Minibinder design against an Amycolatopsis MmcQ/YjbR family DNA-binding protein

Target sequence: MAVLDDVRALGSELERSYPVYVRGRLKFRVRQIVYVTFSPDETVMEFAFPKEERAALVAGEPHKFRLPSAPDMRFNWVRAELAALDPAEARELVVDAWRMVVPRKLSRAYDLAHPGGPG

Starting binder sequence: MSLREEVASLHSLVSFYYDKIRDSPRFAELARLLEAILFAAYAYLFELSKREGSEEEKAAVEALLKKYSSQLRAVQRKRWEVAYDEGKYKDWYQ

A model of the two together, with the target as the first chain:
Amino acid sequence: MAVLDDVRALGSELERSYPVYVRGRLKFRVRQIVYVTFSPDETVMEFAFPKEERAALVAGEPHKFRLPSAPDMRFNWVRAELAALDPAEARELVVDAWRMVVPRKLSRAYDLAHPGGPG
Amino acid sequence: MSLREEVASLHSLVSFYYDKIRDSPRFAELARLLEAILFAAYAYLFELSKREGSEEEKAAVEALLKKYSSQLRAVQRKRWEVAYDEGKYKDWYQ
């Protein structure tokens, strides 16, 4: 069962990534792009995921993932209940979201430095 | 069929396809099939997890649920990298 603190450190440790609070909600950014954000009660993680692929993700694991709200459907987001994830799984989702907003050189460098994954 | 037998049968079937496709030169062509197999296997195994069973059987089901979830993420990640190299996604930095 994952909580925010299982992924918090990644928001500053991943290359070019920094955490910010915007109106009380924690976000992880690279440059100007938010790739992870959390609900105000920190039970839901919204993360970057290809919008063309998320329907299949939600259909395959509906107890873990949900589509974003109707206004947000135009963006590359999906929602996860943190309590439905293992901590290692939650960390993998954050790293994969980060890969979408950095050059592939950085993504590959991360893999070389972390052959067992984010932990 | 017992829970043990169903878990073993499912594991054998999924491993066959995963091992053949994951590193195949035809991965880009077959990746969505492998994803579909993993999604279906996860859903079936999740239903099996609701059955009564020994602590050993329950642990085996839980281990496979975690394994299939991890394998699904890995296949999705590789498929995204291949699609990106083929120019199928224009705005991944968005």
């Amino acid at each position: 069962m994952a909580v925010l603190d299982d992924v918090r450190a990644l928001g500053s440790e991943l290359e070019r990534s920094y955490p910010v609070y915007v109106r009380g909600r924690l976000k992880f950014r690279v440059r100007q792009i938010v790739y992870v954000t959390f609900s105000p009660d920190e039970t839901v993680m919204e993360f970057a995921f290809p919008k063309e692929e998320r329907a299949a993700l939600v259909a395959g694991e509906p107890h873990k993932f949900r589509l974003p709200s109707a206004p947000d459907m135009r963006f590359n987001w999906v929602r996860a209940e943190l309590a439905a994830l293992d901590p290692a799984e939650a960390r993998e989702l954050v790293v994969d979201a980060w890969r979408m907003v950095v050059p592939r050189k950085l993504s590959r460098a991360y893999d070389l430095a972390h052959p067992g994954g984010p932990g | 069929m017992s829970l043990r037998e169903e878990v073993a049968s499912l594991h054998s079937l999924v491993s066959f396809y995963y091992d053949k496709i994951r590193d195949s030169p035809r991965f880009a062509e077959l990746a969505r099939l492998l994803e579909a197999i993993l999604f279906a296997a996860y859903a079936y195994l999740f239903e099996l997890s609701k059955r009564e069973g020994s602590e050993e059987e329950k642990a085996a089901v839980e281990a496979l649920l975690k394994k299939y979830s991890s394998q699904l993420r890995a296949v999705q990640r590789k498929r995204w990298e291949v699609a990106y190299d083929e120019g199928k996604y224009k705005d991944w930095y968005q």

All structures and binding outcomes here are computed predictions, with no laboratory measurements behind them.

1. The first variant carries the binder mutations F39E, Y42E and K67V. In helix 2, F39 rests against target A56, L57 and G60, while Y42 meets target E61 and hydrogen-bonds to H63. K67 has no steady partner. Predicted binding is weaker, and the complex cannot be placed reliably. Two new acids near target E61 may be unfavorable, though their effects are not separated.

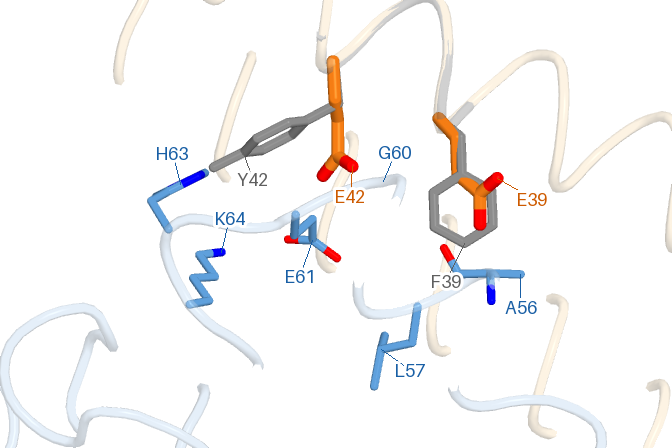
F39E and Y42E overlaid on the parent pose near target A56, L57, G60, E61 and H63, with old side chains gray, new ones orange and target residues blue. Throughout, dashed lines are the polar contacts of just the one model drawn; a bond that most other predictions lack is treated as absent in the text.

2. Q76E, R77H and R79F all alter helix 3. Q76 grazes target F49 and L57, R77 forms a salt bridge with target D96, and R79 forms one with target E53. The result is a predicted loss, with no dependable binding geometry. Removing positive charge and adding an acid probably suits this acidic surface poorly.

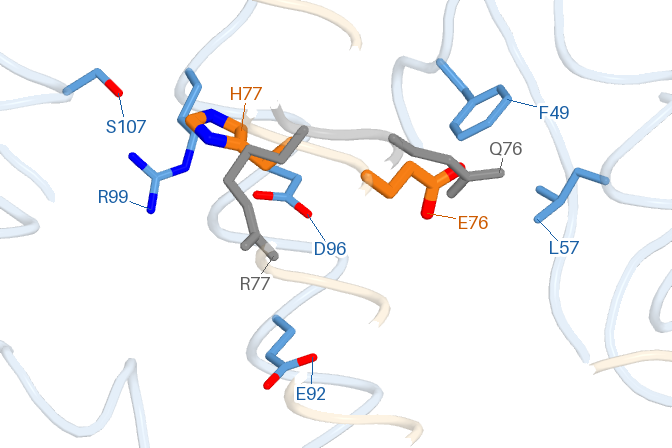
R77H and Q76E overlaid on the parent pose near target F49, L57, D96 and R99.

3. F39K replaces the ring lying on target A56, L57 and G60, and R73Y replaces an arginine paired with target E61. The combination is predicted to be damaging and leaves the binder's placement uncertain. Tyrosine cannot preserve the salt bridge, but either mutation could be responsible.

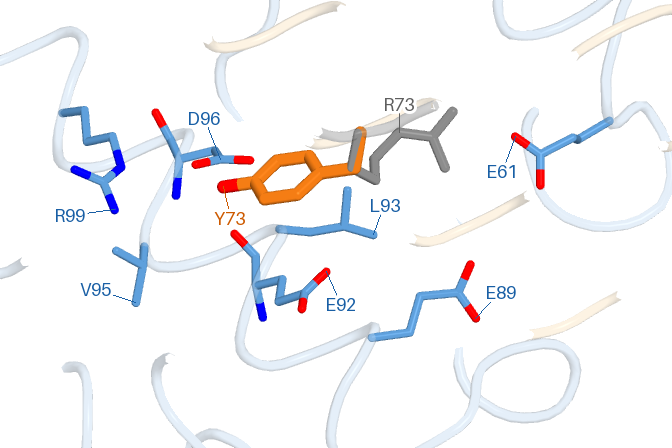
R73Y overlaid on the parent pose near target E61, E89, E92 and L93.

4. This variant combines F27L, F39R and S69R. Loop residue F27 has no steady target contact, F39 covers the target's A56 patch, and S69 hydrogen-bonds to target K64 and E89. Predicted binding is stronger, and the variant becomes the parent sequence. R69 forms salt bridges with target D86 and E89, despite nearby K64, while binder K66 loses its bridge to D86. R39 only brushes the patch, and L27 remains without a partner. The new charge pairs may help, but no mutation can be credited individually. The ring at 39 appears dispensable.

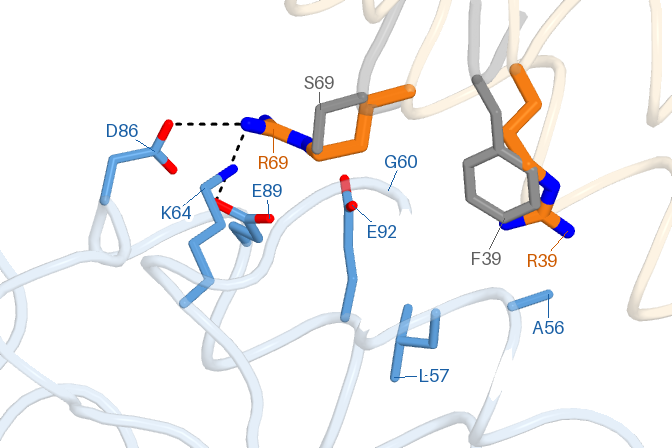
S69R and F39R with target A56, L57, G60, K64, D86 and E89.

5. Y93H changes the binder's C-terminal loop. In the parent model, Y93 lies against target V34, D72, F75 and W77 and makes a backbone hydrogen bond with V34. There is a predicted loss. Histidine keeps that bond and the contacts with F75 and W77, but gives up packing on V34 and D72. The smaller, more polar ring probably covers this surface less well.

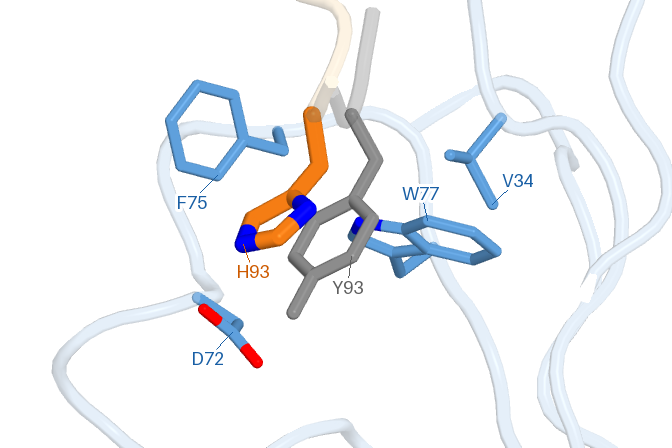
Y93H with target V34, D72, F75 and W77.

6. R77Y, E81A and Q94R come together. R77 pairs with target D96, E81 pairs with target R104 and R108, and terminal Q94 skims the target around I33. Predicted binding is much weaker, with no trustworthy arrangement of the chains. Removing salt bridges from successive turns of helix 3 is a plausible cause.

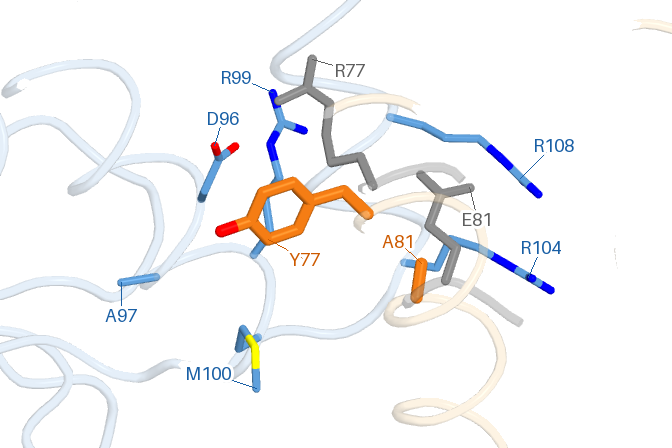
R77Y and E81A with target D96, R99, R104 and R108.

7. The mutations are W80K, K90Q and Q94I. W80, in helix 3, lies against target F49, P50 and E53, whereas K90 and Q94 touch the target only lightly. A large predicted loss follows, and the binder finds no well-defined position. W80K is the likeliest cause, since lysine cannot reproduce a broad aromatic face, although it is not tested alone.

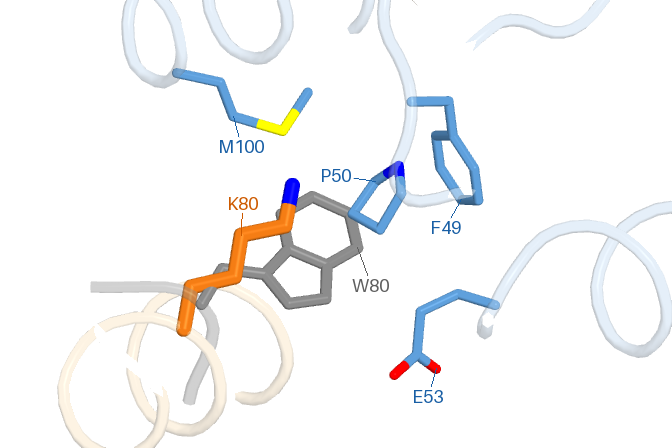
W80K overlaid on the parent pose near target F49, P50, E53 and M100.

8. R79Y alone replaces the helix 3 arginine that forms a salt bridge with target E53. It is predicted to be advantageous and enters the parent sequence. Y79 hardly contacts E53, but the binder shifts. At its N-terminal end, M1 now meets target P62, and helix 1 residues S9 and L13 meet target G60 and A56. Binder R69 loses its pairing with target E89. The gain seems to come from this repositioning more than from any direct tyrosine contact.

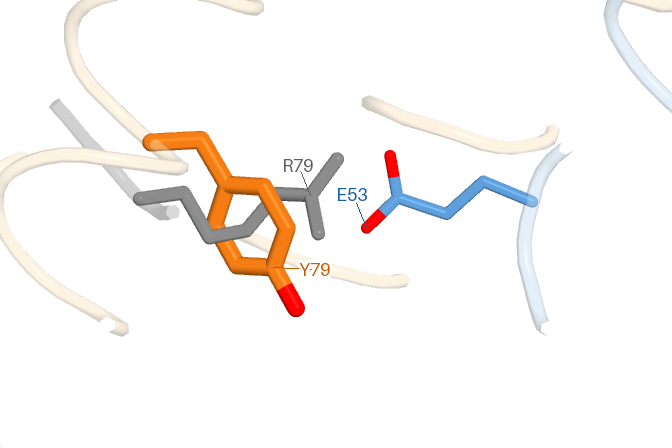
R79Y with target E53.

9. Y17K changes a helix 1 tyrosine that both packs against target E53 and hydrogen-bonds to it. Predicted binding is far weaker, and the docking becomes uncertain. Lysine could in principle pair with glutamate, so the result suggests that the ring's shape and hydroxyl matter more here than complementary charge.

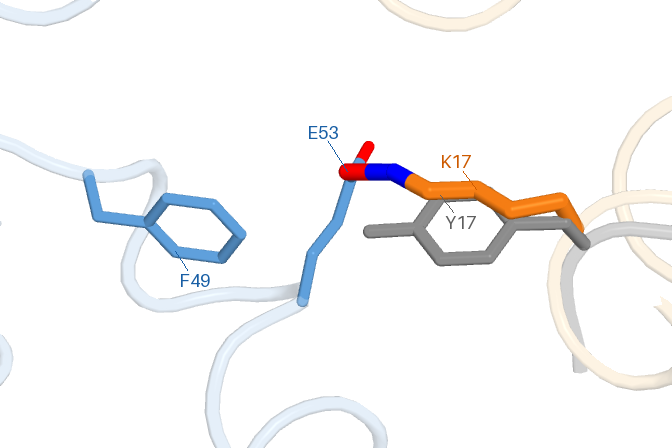
Y17K with target F49 and E53.

10. This variant carries R69D, Y79L and D85E. R69 now pairs with target E61, Y79 grazes target E53, and D85 pairs with target R104. The set is predicted to be highly damaging, and no reliable complex emerges. Aspartate at 69 would face an acidic partner, making repulsion a possible cause, though the other mutations may contribute.

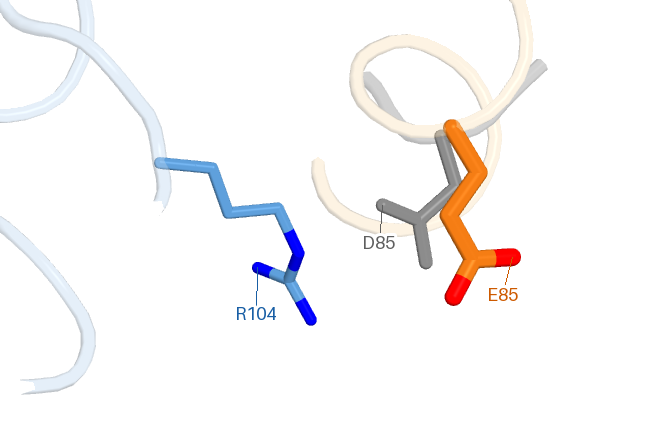
D85E overlaid on the parent pose near target R104.

11. D85E is now made alone, lengthening the helix 3 acid paired with target R104. It is predicted to be tolerated, with binding about unchanged, and is not carried forward. E85 reaches both target R104 and R108, but binder E81 loses its bridge to R104, so the changes may cancel. This points to R69D, Y79L or both as the source of the preceding loss.

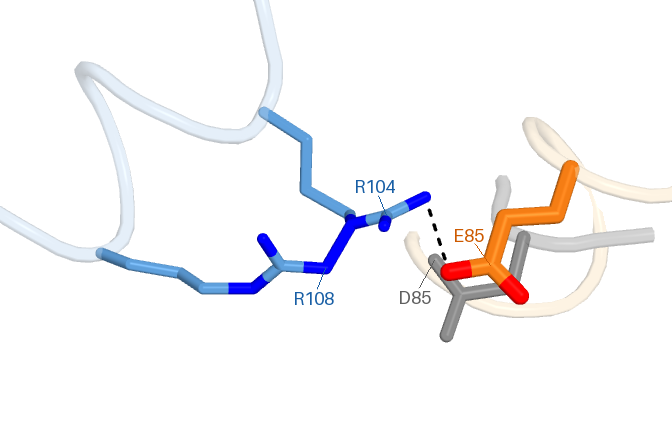
D85E with target R104 and R108.

12. L13M replaces the helix 1 leucine resting on target A56 and G60. The outcome is a predicted loss. Methionine keeps G60 but trades A56 for L57, and elsewhere binder Y93 loses contact with target V102. A compact, branched side chain may fit this shallow patch better than a long, flexible one.

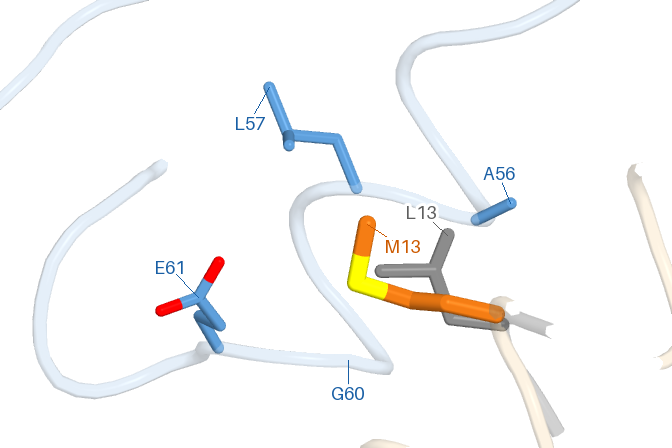
L13M with target A56, L57, G60 and E61.

13. R69S restores the starting serine in place of the arginine that packs and pairs with target E61. It gives a large predicted gain and joins the parent sequence. S69 hydrogen-bonds to E61. In helix 1, L10 gains a backbone hydrogen bond with target G60 and packs against E61, while L13 adds target L57. The small side chain probably lets helix 1 settle closer. Arginine arrived in a favorable combination, but is a predicted liability in the shifted pose.

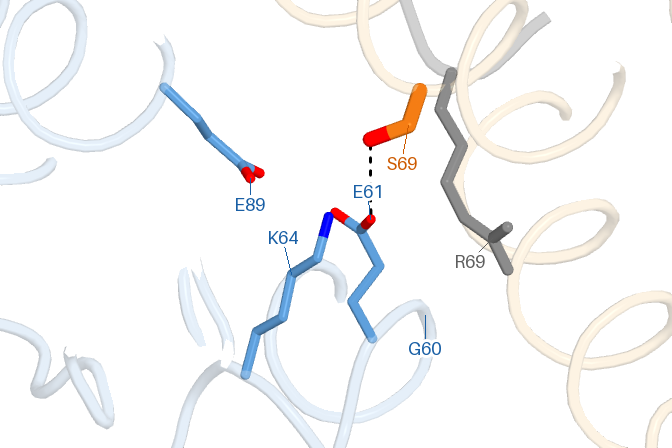
R69S with target G60, E61, K64 and E89.

14. S9Q, R77N and Y89R are combined. S9 sits against target G60, R77 bridges to target D96, and loop residue Y89 rests on target P50 while hydrogen-bonding to E53. Predicted binding is much weaker, and the binder's location is unresolved. Glutamine may crowd the close approach to G60, and asparagine lacks the charge to pair with D96, but neither is isolated.

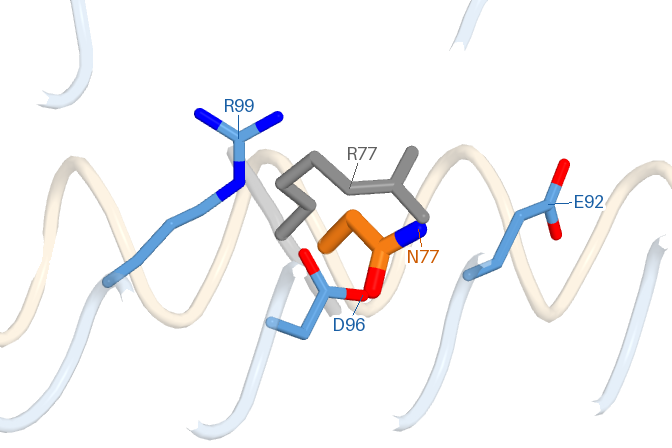
R77N overlaid on the parent pose near target E92, D96 and R99.

15. R73Q, Y79F and Y84F all fall in helix 3. R73 bridges target E61 and E89 and packs against F65, Y79 lightly touches target E53, and Y84 lies on target M100 and R104. The variant shows a large predicted loss and yields no convincing binding mode. Neutralizing R73 is the most evident explanation, although the missing tyrosine hydroxyls could also matter.

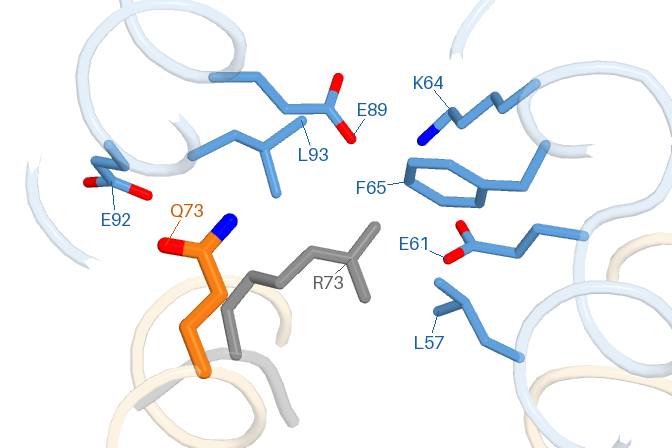
R73Q overlaid on the parent pose near target E61, K64, F65 and E89.

16. Y89R and W92Y alter the C-terminal loop. Y89 contacts target P50 and E53, and W92 spreads across target A48, F49, P50, N76 and M100. Predicted binding is stronger, and both mutations are kept. R89 stays on P50 and forms salt bridges with target E52 and E53. Y92 retains only M100, while binder Y93 gains a backbone hydrogen bond to that residue. Better charge pairing and a rearranged loop may outweigh the lost packing, though the mutations' shares are unknown. Y89R is therefore unlikely to explain the loss in variant 14 by itself.

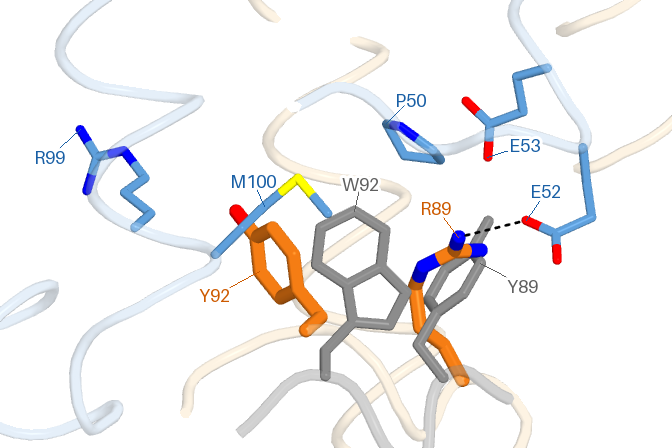
W92Y and Y89R with target P50, E52, E53 and M100, with the parent binder overlaid on the new pose.

Variant 16 is the best design overall, with a confidently modelled interface and much stronger predicted binding than the start. It carries F27L, F39R, R79Y, Y89R and W92Y, with position 69 back to serine.

Final binder sequence: MSLREEVASLHSLVSFYYDKIRDSPRLAELARLLEAILRAAYAYLFELSKREGSEEEKAAVEALLKKYSSQLRAVQRKYWEVAYDEGKRKDYYQ

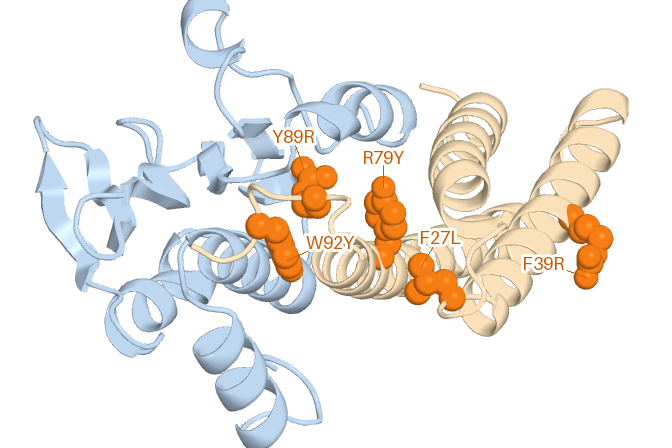
The final complex, with the target pale blue, the binder pale orange and side chains that differ from the start as orange spheres.

The predictions favor a binder that lays helix 1 closely along the target's E53 to E61 stretch. Single mutations support leucine at binder position 13, tyrosine at 17 and a small polar residue at 69. Tyrosine is preferred to arginine at 79, apparently through its effect on the pose. In the C-terminal loop, tyrosine at 93 is preferred to histidine, though its modelled partners vary.

The charge pattern that the predictions favor puts binder R73 against target E61 and E89, R77 against target D96, R89 against target E52 and E53, and either acid at 85 against target R104. Binder W80 supplies an aromatic face for target F49 and P50. Every variant replacing R73, R77 or W80 is a predicted loss, but all carry other mutations, so that evidence is less direct. The models argue against bulk at 69, probably against an acid there too, and against judging a mutation by salt bridges alone: R79Y and R69S each give one up for a predicted gain, while Y17K offers a complementary charge and brings a large predicted loss.